Engineer: The target is a putative URI-domain endonuclease from Bacteroidota, possibly a single domain of it: MYVVYAIKSTVANRIYVGFTSDLKRRMREHNSGKTKSTKGFMPWELIYTEEVETRVLARIREKYWKSGIGKEKLKSLISD

The starting nanobody is: DVQLVESGGGLVQPGGSLRLSCAASGFIFDIKAMGWFRQAPGKEREFIGAINYLGDKPYYAVSEKGRFTISRDNSKNTLYLQMNSLRPEDTAVYYCAASNLHRNSYSSQGLYDYWGQGTLVTVSS

Computed backbone of the complex, before any changes:
């Protein structure tokens, strides 16, 4: 079982998308400066999760949410 | 199958207390934001409060601040609502809800993906 997730920087207008088998550990890594691509814009807050059964499905869903269309949808879901 | 099952409702005297539970199954509980709503007869469904996936950041509707406490136990896949100093106007069906979205203020019911069937709370002499 995998979790596809999106996080938003609290200090810049940035969204990062990934997937993991352990969301709690991964969030600690993002917010403790252990991930090169996200350390420059800490702290990060979780904005979206979805469960998927396989790594292949997780990769497909990650690609969608990383896309421009996917990120625009994420922004619309959290605006209000 | 995703299920949210509320329990702990019933008849209580004004000034009394109740603790509601919401048992979750069919999804990964500790990656969802959770919320409580209620609906009194003839009224719109009303947001009570929400809590983040870790359980350390509850958020309450302004009108309910101070009387109600939201908590969760991720080891038991259970969400709780502690209600104190109950009044007749708290009479309603109480619903738990789960969301794939993770926001600090979760007051819109359209942001929740899964809903329970509700438990009735009646506050009357």
């Amino acid at each position: 079982m995998y979790v596809v997730y999106a996080i938003k920087s609290t200090v810049a207008n940035r969204i990062y998308v990934g997937f993991t088998s352990d969301l709690k550990r991964r969030m600690r890594e993002h917010n403790s400066g252990k991930t090169k691509s996200t350390k420059g814009f800490m702290p990060w807050e979780l904005i979206y999760t979805e469960e998927v059964e396989t790594r292949v499905l997780a990769r497909i869903r990650e690609k969608y949410w990383k896309s421009g269309i996917g990120k625009e949808k994420l922004k619309s879901l959290i605006s209000d | 199958d995703v299920q949210l099952v509320e329990s702990g409702g019933g008849l209580v005297q004004p000034g009394g207390s109740l603790r509601l539970s919401c048992a979750a199954s069919g999804f990964i509980f500790d990656i969802k934001a959770m919320g409580w709503f209620r609906q009194a007869p003839g009224k719109e469904r009303e947001f009570i409060g929400a809590i983040n996936y870790l359980g350390d950041k509850p958020y309450y509707a302004v009108s309910e601040k101070g009387r109600f406490t939201i908590s969760r136990d991720n080891s038991k896949n259970t969400l709780y609502l502690q209600m104190n100093s109950l009044r007749p106007e708290d009479t309603a069906v109480y619903y738990c809800a789960a969301s794939n979205l993770h926001r600090n203020s979760y007051s819109s019911q359209g942001l929740y993906d899964y809903w329970g069937q509700g438990t009735l709370v009646t506050v009357s002499s």

Analyst: Every structure and binding effect here is computed, with nothing measured in an assay.

Engineer: Numbering each chain sequentially, is binding diminished by the nanobody change p.Asn100Ser?

Analyst: No, predicted binding is enhanced, making this the running best. In CDR3, serine keeps asparagine's packing against target Tyr48 and backbone pairing with target Thr49. It trades packing on Thr49 for another hydrogen bond to that backbone, which may outweigh the lost salt bridge between binder Lys32 and target Glu51.

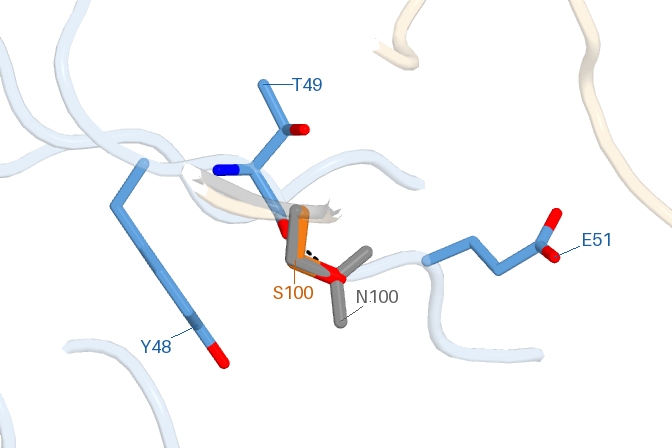
The p.Asn100Ser change is shown with the old side chain gray, the new one orange, and target Tyr48, Thr49 and Glu51 blue. These views use one predicted model apiece and draw its polar contacts as dashes; some don't hold up in repeat predictions, and the text doesn't count them.

Engineer: True or false: p.His102Val would outperform the running best.

Analyst: False, it is predicted to underperform badly. This CDR3 histidine lies along target Leu46 through Thr49, pairing backbones with Ile47 and hydrogen-bonding to Thr49. With valine, no reliable binding mode emerges, perhaps because it lacks histidine's reach and polarity.

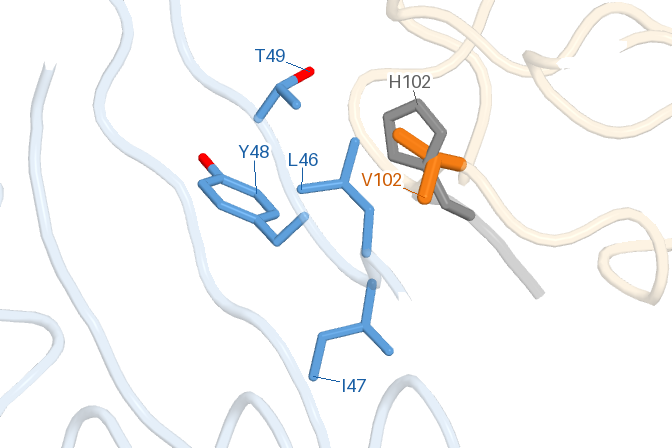
Here p.His102Val appears beside target Leu46 through Thr49.

Engineer: Is p.Ser100Trp likely to gain or lose affinity?

Analyst: It is expected to lose a great deal. Serine sits against the target strand at Tyr48 and Thr49, whereas this candidate cannot be placed with confidence. The bulky indole probably crowds that pairing.

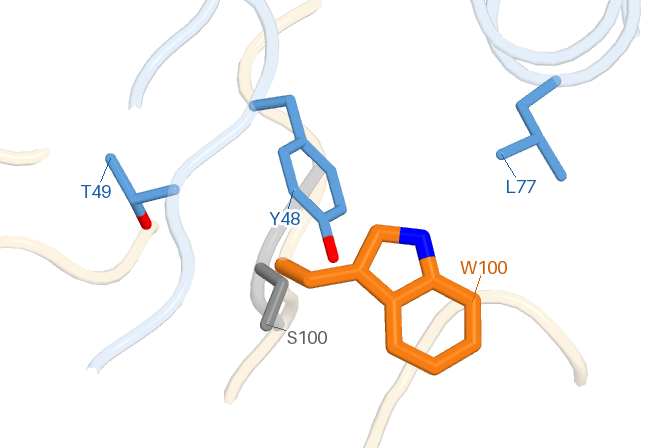
Target Tyr48, Thr49 and Leu77 are drawn around p.Ser100Trp.

Engineer: Does p.Ser100Asp + p.Arg103Ser compromise recognition?

Analyst: Yes, predicted recognition suffers. Aspartate retains the backbone pairing but loses serine's extra hydrogen bond to target Thr49. Replacing CDR3's Arg103 removes its links to the target's tail: a hydrogen bond to the Leu77 backbone, packing on Ile78 and a salt bridge with Asp80. Either change could be responsible.

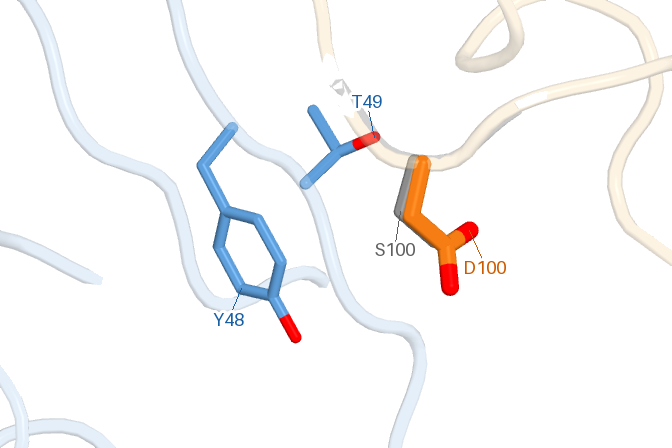
The p.Ser100Asp change is shown with target Tyr48 and Thr49.

Engineer: Is binding diminished with p.Tyr53Gly + p.Arg103Ser?

Analyst: Yes, sharply in the prediction, which yields no trustworthy complex. Glycine removes the CDR2 ring that rests on target Leu23 and Leu46, while serine removes arginine's reach to the target's tail. Their effects cannot be separated here.

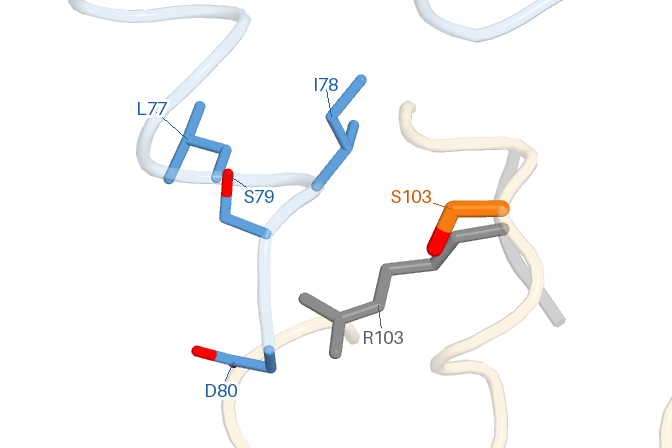
Here p.Arg103Ser appears with target Leu77 through Asp80.

Engineer: True or false: p.Ile31Gln would beat the running best.

Analyst: False, its computed binding falls far behind. This CDR1 isoleucine nestles against target Val3, Leu23 and Thr49. Glutamine leaves the nanobody's placement uncertain, plausibly because an amide suits that largely hydrophobic patch poorly.

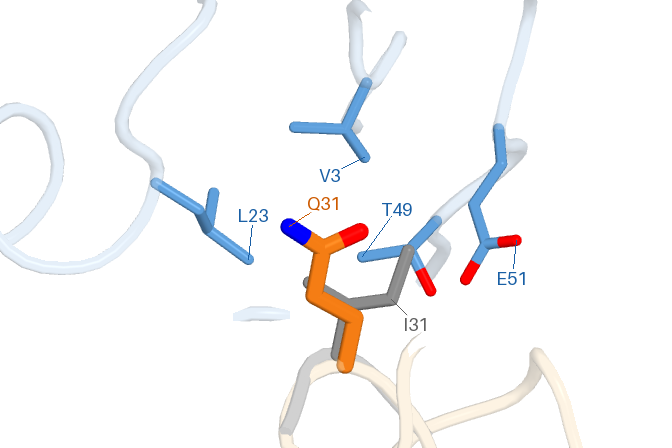
Target Val3, Leu23, Thr49 and Glu51 are drawn around p.Ile31Gln.

Engineer: Assess whether p.Leu101Val gains or loses affinity.

Analyst: A large gain is predicted, and this candidate becomes the running best. Both side chains touch target Leu77 from CDR3, so the contacts don't explain it. Beta-branched valine may favor the extended backbone its neighbors use to pair with the target strand.

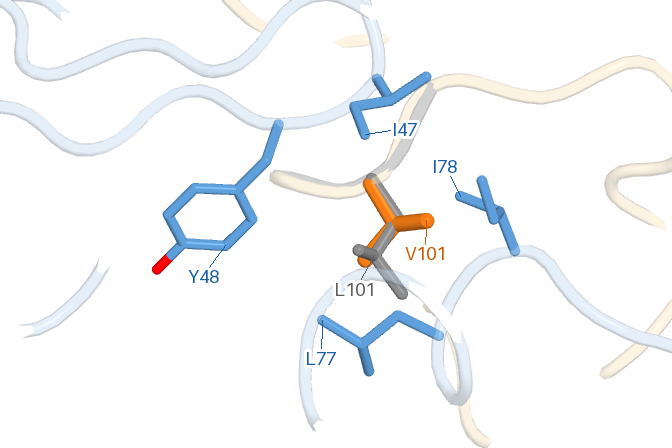
The p.Leu101Val change is shown with target Ile47, Tyr48, Leu77 and Ile78.

Engineer: Does p.Val101Ile + p.His102Val compromise recognition?

Analyst: Yes, modelled recognition is severely compromised. Isoleucine adds contact with target Tyr48, but position 102 loses that contact and its hydrogen bond to target Thr49. CDR2 also lets go of target Leu23 and Lys24, although binder Asp30 gains a salt bridge to the latter. Histidine's removal hurt on its own earlier, so isoleucine's effect remains unclear.

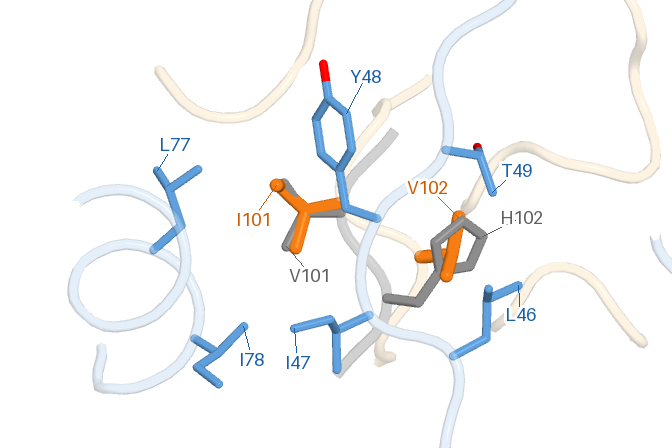
Here p.Val101Ile + p.His102Val appears with target Leu46 through Thr49, Leu77 and Ile78.

Engineer: Is binding diminished by p.Ser105Thr?

Analyst: No, it is predicted to stay about the same, and the running best keeps serine. Either CDR3 residue only grazes target Asp80, so the added methyl probably has little to engage.

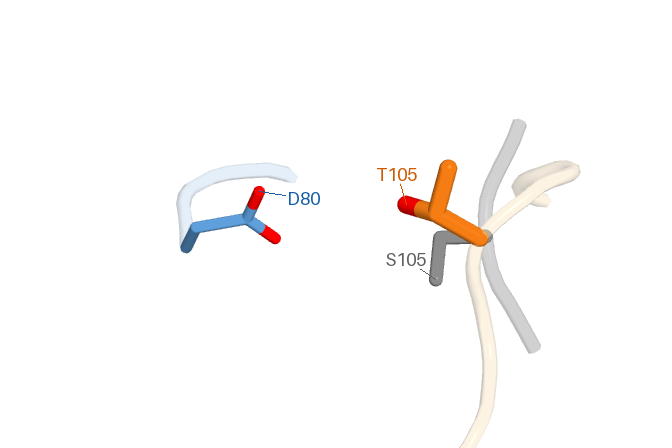
Target Asp80 is drawn beside p.Ser105Thr.

Engineer: True or false: p.Leu54Tyr would outperform the running best.

Analyst: False, it is expected to bind far more weakly. Both residues lean on target Lys24 from CDR2, leaving the drop unexplained by contacts. The larger, stiffer ring may fit less well.

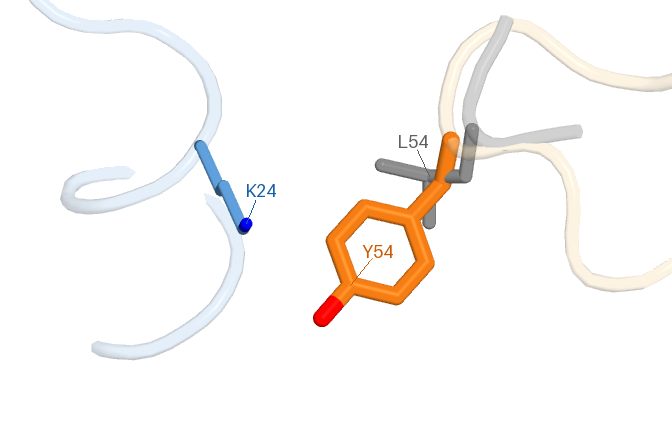
The p.Leu54Tyr change is shown with target Lys24.

Engineer: Would p.Ile31Leu gain or lose affinity?

Analyst: A large loss is predicted. Leucine keeps contact with target Val3 and its backbone hydrogen bond to target Thr49, but no longer packs against Leu23, Thr49 or Glu51. Binder Tyr53 also loses target Leu23. Since these side chains are isomers, shape seems to matter beyond hydrophobicity.

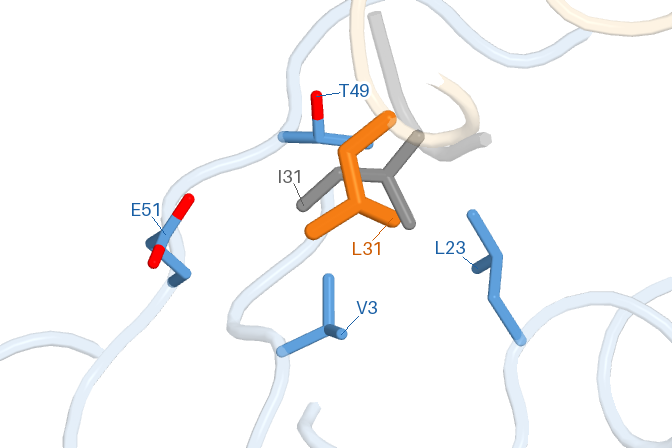
Here p.Ile31Leu appears among target Val3, Leu23, Thr49 and Glu51.

Engineer: Does p.Ser100Tyr compromise recognition?

Analyst: Yes, heavily, according to the prediction. Tyrosine preserves packing on target Tyr48 and backbone pairing with target Thr49, but serine's extra hydrogen bond disappears. As with tryptophan, a large ring seems ill suited so close to the strand.

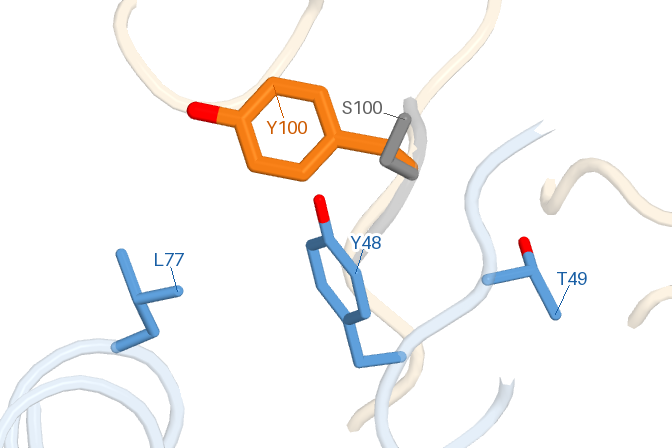
Target Tyr48, Thr49 and Leu77 are drawn around p.Ser100Tyr.

Engineer: Is binding diminished with p.Ile28Glu + p.Ile31Thr?

Analyst: Yes, computed binding is greatly diminished. In CDR1, glutamate keeps the contacts with target Glu51 and adds target Met1. Threonine gains a hydrogen bond to target Glu51 but stops packing against it and Thr49. Poorer packing or repulsion between the glutamates could contribute, but neither change is tested alone.

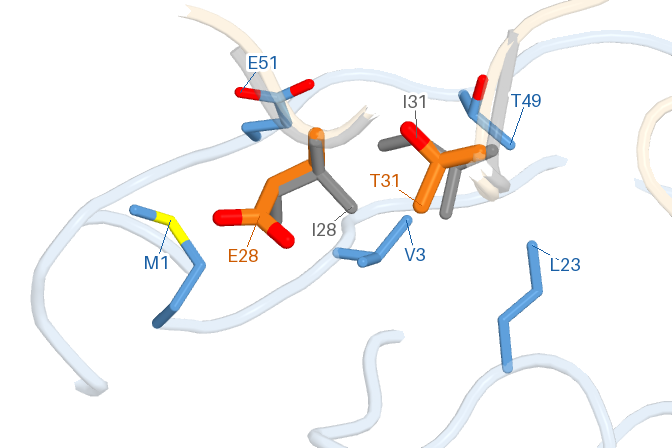
Here p.Ile28Glu + p.Ile31Thr appears with target Met1, Val3, Leu23, Thr49 and Glu51.

Engineer: True or false: p.Asp30Ser + p.Pro58Thr would beat the running best.

Analyst: True, it is predicted to bind better, and both changes carry forward. Neither position 30 in CDR1 nor 58 in CDR2 touches the target consistently, before or after, so contacts offer no explanation. Either might act indirectly through loop shape.

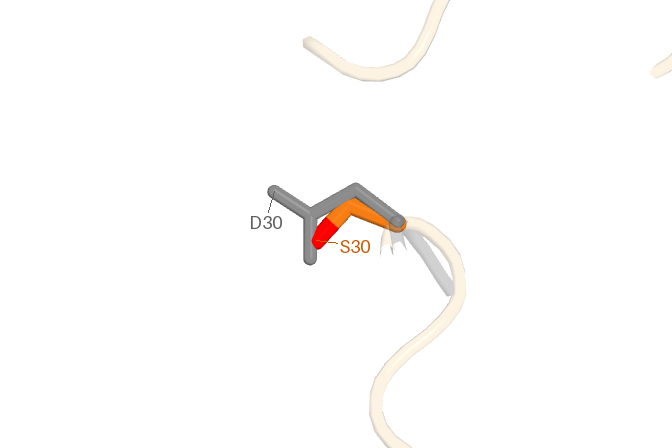
The p.Asp30Ser change is shown with no target residue near enough to draw.

Engineer: Assess whether p.Tyr53Leu gains or loses affinity.

Analyst: It is expected to lose affinity. Tyrosine spans target Leu23 and Leu46, whereas leucine reaches only Leu46. Binder Leu54 also loses target Lys24, although binder His102 gains packing on target Thr49. The ring probably bridges the target's helix and strand better.

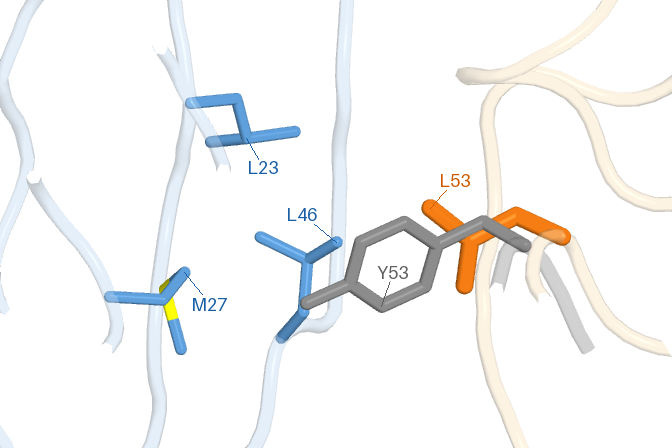
Target Leu23, Met27 and Leu46 are drawn around p.Tyr53Leu.

Engineer: Does p.Ile31Arg compromise recognition?

Analyst: Yes, predicted recognition is far poorer. Isoleucine's fit against target Val3, Leu23 and Thr49 gives way to an uncertain arrangement. A long, charged side chain probably mismatches that patch in both shape and chemistry.

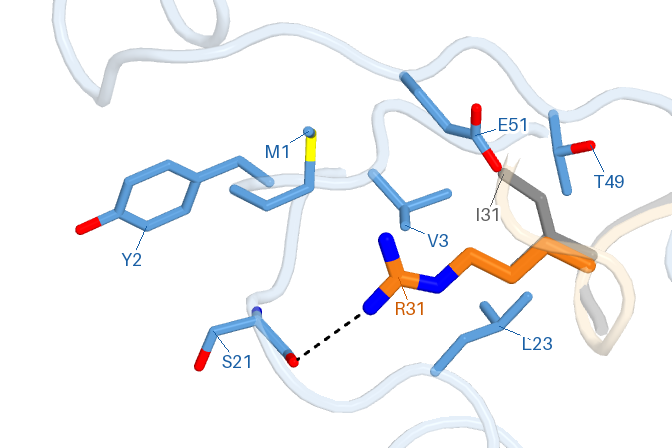
Here p.Ile31Arg appears with target residues including Val3, Leu23, Thr49 and Glu51.

Engineer: Which candidate is best overall?

Analyst: The one carrying p.Asp30Ser + p.Pro58Thr + p.Asn100Ser + p.Leu101Val, which has a confidently modelled interface and is predicted to bind far better than the start.

Its sequence is: DVQLVESGGGLVQPGGSLRLSCAASGFIFSIKAMGWFRQAPGKEREFIGAINYLGDKTYYAVSEKGRFTISRDNSKNTLYLQMNSLRPEDTAVYYCAASSVHRNSYSSQGLYDYWGQGTLVTVSS

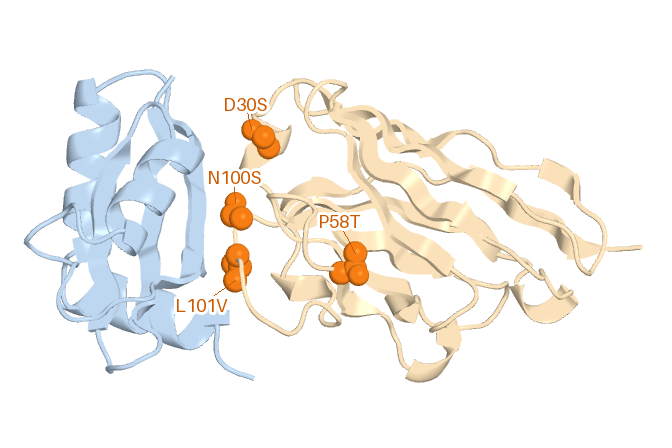
The final complex shows the target in pale blue and the binder in pale orange, with side chains that differ from the start as orange spheres.

Engineer: What does this target want from a binder?

Analyst: The predictions favor a CDR3 that pairs backbones with the target strand at Ile47 and Thr49. That means small, hydrogen-bonding serine at binder position 100, compact valine at 101 against target Leu77, and histidine's polar ring at 102. Binder Arg103 reaches the target's tail and binder Ile28 holds target Glu51, though neither contribution is isolated.

They also favor binder Ile31 on the hydrophobic patch around target Val3 and Leu23, aromatic Tyr53 across target Leu23 and Leu46, and aliphatic Leu54 against target Lys24. Binder Ser30 and Thr58 are supported only as a pair. They disfavor bulky rings at 100, valine at 102, leucine at 53, tyrosine at 54, and polar, charged or differently branched replacements at 31.